Biochemist: The target is a ParE-like toxin of a type II ParDE toxin-antitoxin system from Bacteroidota: MIVFDFELNYFEEVERDIDEAKLWYYEQSPDTDLEERFAKAIKEIILKIQKNPFIYSPIFKNIRIAHPKIFPYGVHFYIEEDIKQITIVAILHNKQDRTKLKKRL

The starting nanobody is: QLQLVETGGGLVKPGGSLRLSCVVSGFRSGLNNLAWVRQAPGKELEWVSDIDRIIDEKYYADSVKGRFTISTDNAKNTLYLQMSSLKPEDTAVYYCARGSGGNIENYKYWGQGTQVTVSS

Structural biologist: All structures and outcomes here are computed predictions, so real binding may differ.

Biochemist: Numbering each chain sequentially, what do the binder changes D52L, I54F and E57W do in the first round?

Structural biologist: Predicted affinity falls sharply. In the parent sequence, these CDR2 residues all touch the target: D52 hydrogen-bonds to Y10, I54 rests against Y10 and E15, and E57 contacts L47 and forms a salt bridge with K43. The variant has no reliable pose. Trading both carboxylates for hydrophobic groups probably hurts, but I can't single out one change.

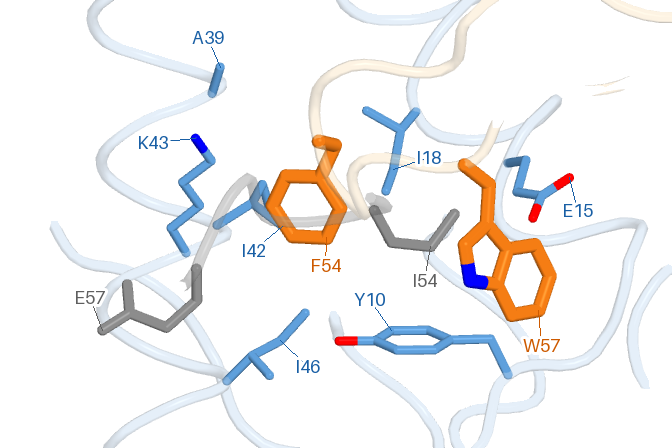
I54F and E57W near target Y10, E15 and K43, with old side chains gray, new ones orange and target residues blue. These views use one predicted model apiece and draw its polar contacts as dashes; some don't hold up in repeat predictions, and the text doesn't count them.

Biochemist: What about D52P with D56S?

Structural biologist: The pair underperforms badly in silico, with no dependable placement. Proline cannot reproduce the aspartate's hydrogen bond to target Y10 and may distort the loop. Binder D56 has a backbone hydrogen bond to target K43, which serine could in principle keep.

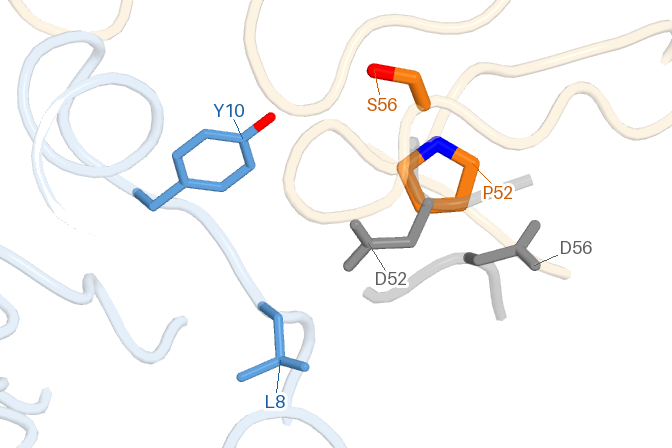
D52P and D56S, with target L8 and Y10.

Biochemist: And S100D, G101E and G102M in CDR3?

Structural biologist: That variant comes out behind in the prediction. Binder S100 only grazes target L8 and N9, and the glycines graze target E7, so lost contacts explain little. The new pose is uncertain; perhaps the loop needs glycine's flexibility.

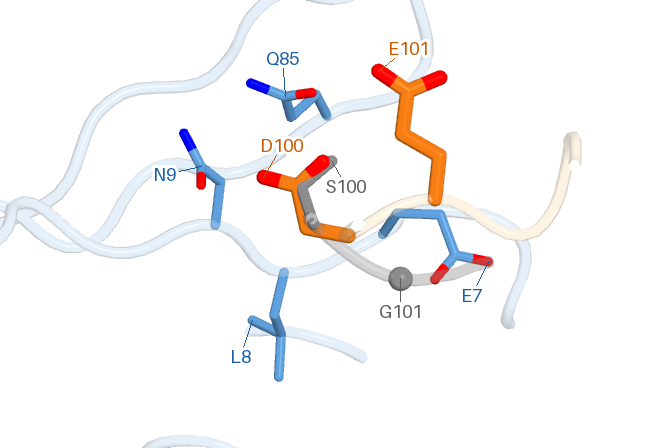
S100D and G101E beside target E7, L8 and N9.

Biochemist: How do I55W and E57N fare?

Structural biologist: They make a much poorer predicted binder. Binder I55 nestles against target K43, I46 and L47, where tryptophan may be too bulky, and neutral asparagine cannot keep the salt bridge to K43. That is inference, since the variant's position is unresolved.

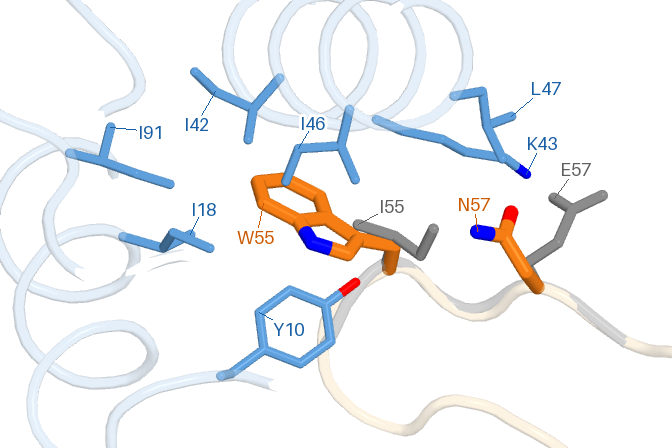
I55W and E57N near target K43, I46 and L47.

Biochemist: What happens with I54L and S100G?

Structural biologist: The predicted effect is negative, and no clear pose emerges. Leucine is isoleucine's size but branches differently, so it may fit less well against target Y10 and E15. Glycine could also loosen CDR3, although the serine it replaces hardly touches the target.

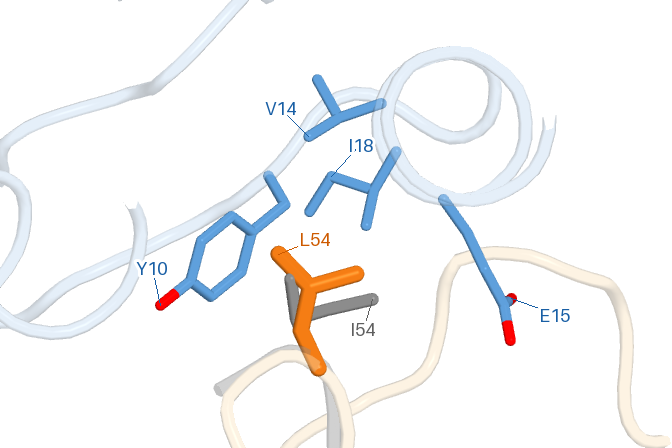
I54L among target Y10, V14, E15 and I18.

Biochemist: And I54Q with G101N?

Structural biologist: Predicted affinity falls steeply. Glutamine puts a polar amide where isoleucine offers target Y10 a hydrophobic surface, which plausibly weakens the packing. The binder also loses a glycine near target E7, and there is no trustworthy pose to inspect.

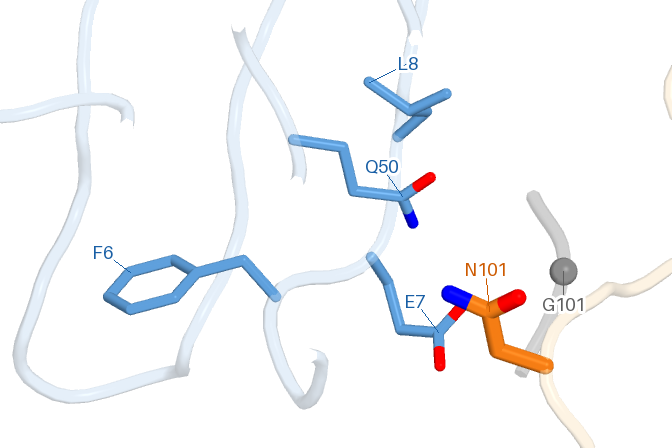
G101N near target F6, E7 and L8.

Biochemist: What does I55W do alongside G102N?

Structural biologist: It underperforms in silico and cannot be placed with confidence. Binder E57 stays this time, so crowding at target K43, I46 and L47 is a reasonable suspect, though replacing the glycine that brushes target E7 may contribute.

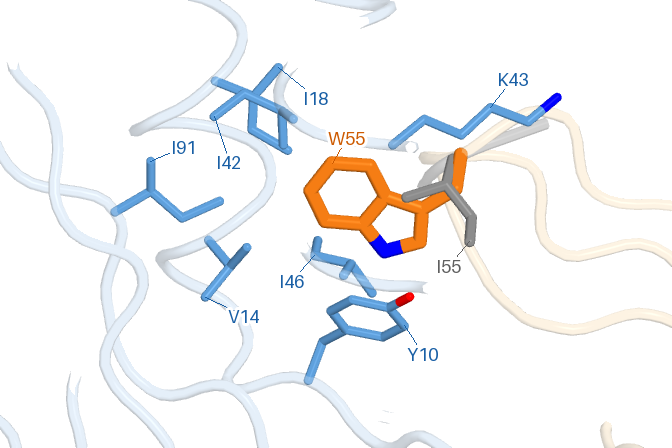
I55W near target I42, K43 and I46.

Biochemist: What about D52R alone?

Structural biologist: It comes out far behind in the prediction, and here a single change is responsible. Aspartate both touches and hydrogen-bonds to target Y10. Arginine is longer and oppositely charged, and the lack of a settled pose suggests that this contact helps anchor the binder.

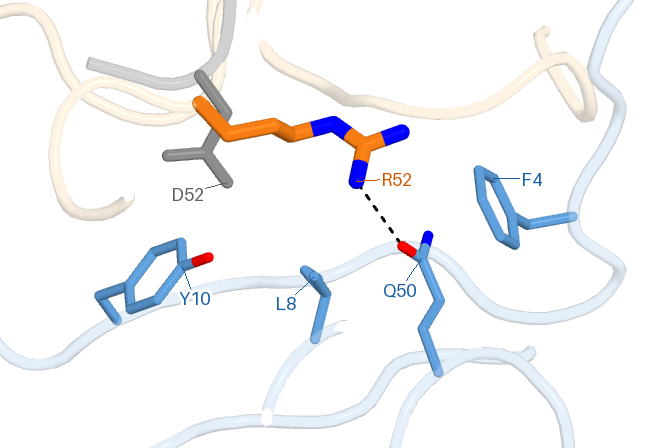
D52R with target F4, L8 and Y10.

Biochemist: And D52L with D56Y?

Structural biologist: The predicted effect is strongly negative, again without a credible pose. Leucine's side chain cannot hydrogen-bond to target Y10, which may be explanation enough. Whether tyrosine disturbs the backbone bond to target K43 remains open.

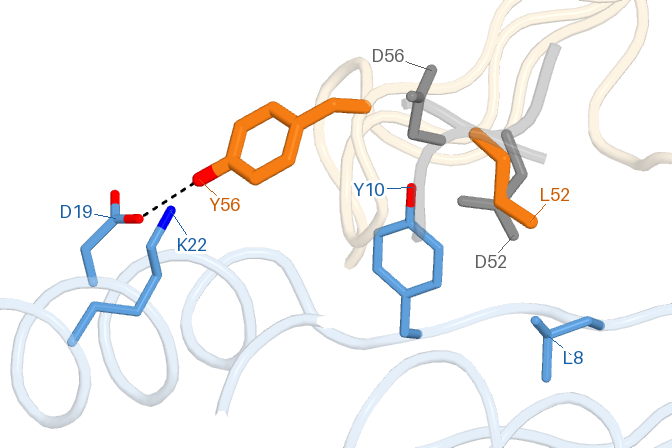
D52L and D56Y, with target Y10, D19 and K22.

Biochemist: How does the round with S29R, I55M and D56W go?

Structural biologist: It gives a far poorer predicted binder, whose placement is uncertain. Binder S29 only skims target E12, whereas I55 and D56 engage the helix bearing target K43. Flexible methionine and bulky tryptophan might spoil that fit, but their effects can't be separated from the arginine's.

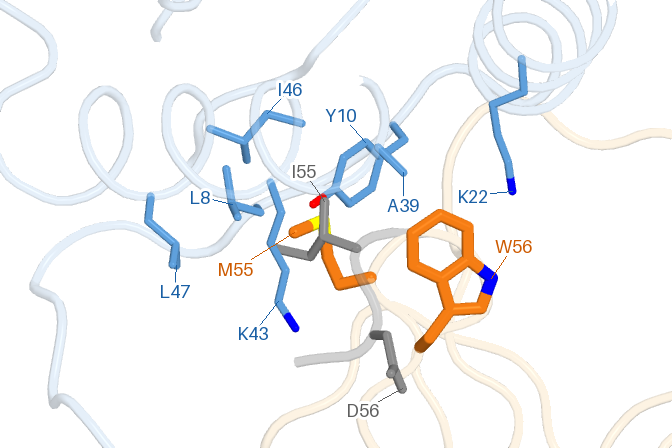
I55M and D56W near target K43, I46 and L47.

Biochemist: What about G30D in CDR1?

Structural biologist: Predicted affinity rises, and this becomes the parent sequence. Glycine only brushes target N9, Y10 and E12, while aspartate lies against E12 despite their like charges. The pose shifts, bringing binder N33 against target N9 and binder I54 against target V14. That added packing may outweigh the repulsion.

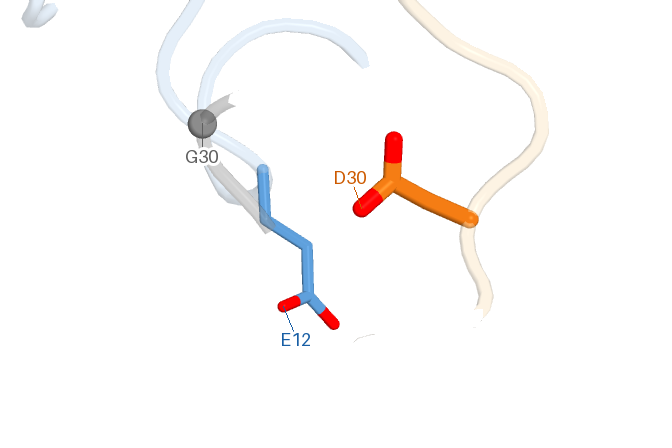
G30D beside target E12.

Biochemist: And L31N next to it?

Structural biologist: It comes out behind in the prediction, so leucine stays. Leucine has no consistent target contact, and asparagine just reaches target N9. The binder shifts, and its W47 meets target M1, but target E12 loses both its salt bridge with binder R28 and its contact with binder D30. Those losses may account for the result.

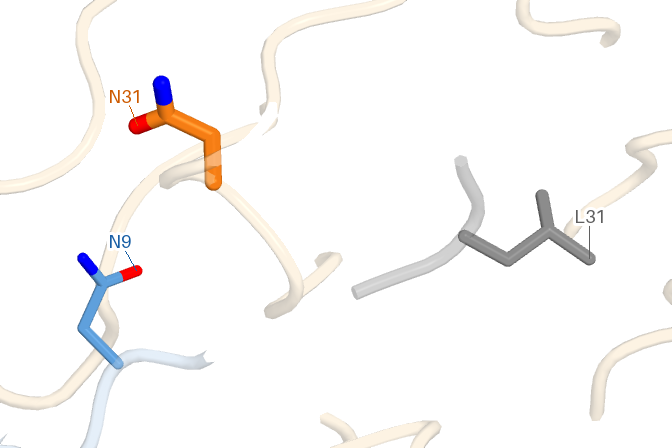
L31N beside target N9.

Biochemist: What do N33R, E57D and S100H do together?

Structural biologist: They outperform the parent sequence in silico, and all are carried forward. The shorter D57 keeps the salt bridge and packing with target K43 and also touches L47. R33 gives up the asparagine's hydrogen bonds to target N9 and the Y10 backbone, and neither R33 nor H100 holds a steady contact.

The pose moves, however. Binder N32 now meets target Y10 and hydrogen-bonds to the L8 backbone, while framework N74 hydrogen-bonds to target E15. Binder R28 and D30 leave target E12, removing a salt bridge but also a repulsion. The benefit may come from this repositioning, though no single change can take credit.

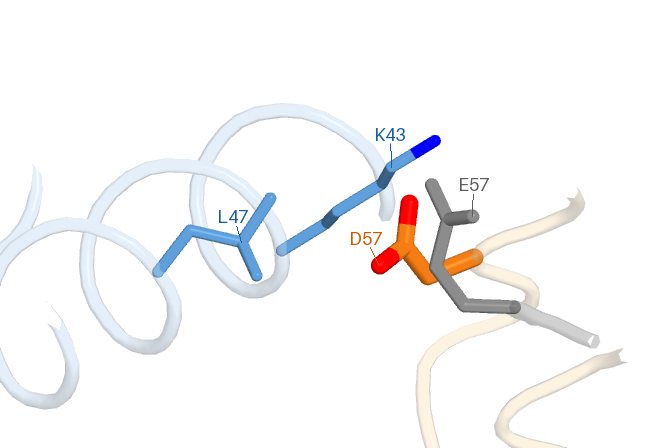
E57D with target K43 and L47.

Biochemist: How about D30G with L31N?

Structural biologist: This is a better predicted binder and becomes the parent sequence. Neither old residue has a stable target contact; the restored glycine grazes target N9 and Y10, and N31 stays unengaged. Elsewhere, binder R33 and Y59 gain packing against target F4, while binder N32 loses its bond to target L8. The effect looks indirect. Since L31N alone underperforms on an earlier parent sequence, its value may depend on its neighbors.

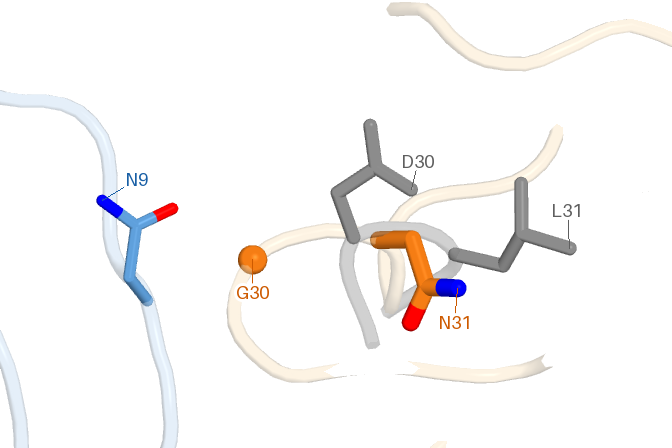
D30G and L31N near target N9.

Biochemist: What follows from N32L, R53K and H100Y?

Structural biologist: Predicted affinity falls a long way, and the binder adopts a different pose. R53 forms a salt bridge with target E15, but lysine, despite its matching charge, makes no lasting contact. In the current parent sequence, H100 lies against target F4 and hydrogen-bonds to the I2 backbone; tyrosine instead touches target E12 and pairs backbone to backbone with Y10. L32 keeps the contact with target Y10 and adds E15. The new contacts apparently don't compensate for the old.

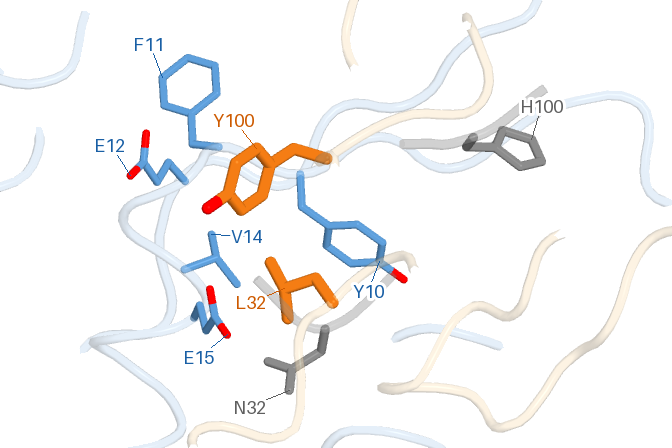
H100Y and N32L near target Y10, E12 and E15.

Biochemist: And D52I?

Structural biologist: It underperforms heavily in silico, leaving no convincing pose. Isoleucine could offer target Y10 a packing surface, but no side-chain hydrogen bond. Every replacement tried here is consistent with a need for aspartate's short, hydrogen-bond-accepting side chain.

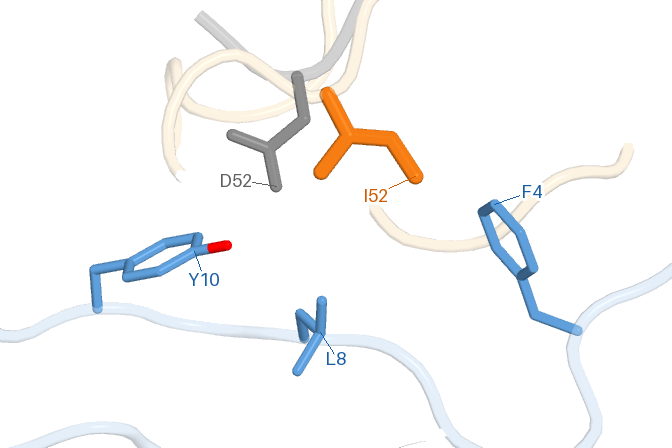
D52I with target F4, L8 and Y10.

Biochemist: Which design ranks highest overall?

Structural biologist: The one carrying L31N, N33R, E57D and S100H, which comes out far ahead of the start in the prediction: QLQLVETGGGLVKPGGSLRLSCVVSGFRSGNNRLAWVRQAPGKELEWVSDIDRIIDDKYYADSVKGRFTISTDNAKNTLYLQMSSLKPEDTAVYYCARGHGGNIENYKYWGQGTQVTVSS

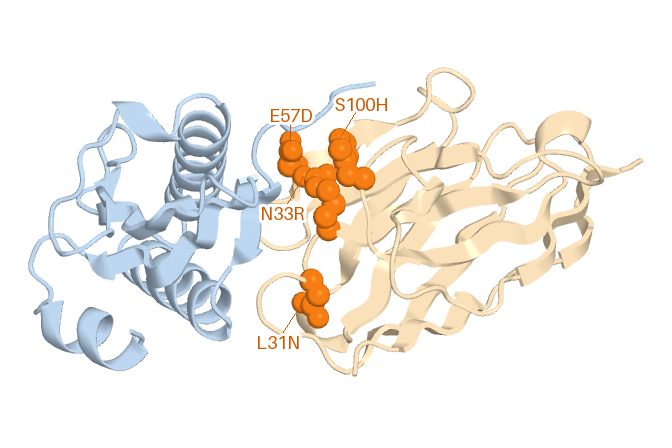
The whole final complex, with the target pale blue, the binder pale orange and side chains that differ from the start as orange spheres.

Biochemist: So what does this target want from a binder?

Structural biologist: The predictions favor an interface centered on CDR2. The firmest evidence is for aspartate at 52, hydrogen-bonded to target Y10. Combined changes also point to isoleucine at 54 against target Y10 and E15, isoleucine at 55 against target K43, I46 and L47, and arginine at 53 paired with target E15. Binder D56 supplies a backbone bond to target K43, and D57 sits against K43 and L47, though its salt bridge is absent from the final model.

Around that core, binder N32 touches target Y10, and binder N74 hydrogen-bonds to target E15. The large side chains of binder R33, W47, Y59 and H100 cover the target's hydrophobic M1, I2 and F4.

The predictions disfavor replacing D52 and, less certainly, putting bulkier or polar residues at 54 and 55 or replacing the glycines at 101 and 102. They also favor judging CDR1 changes in context, because these can shift contacts across the interface.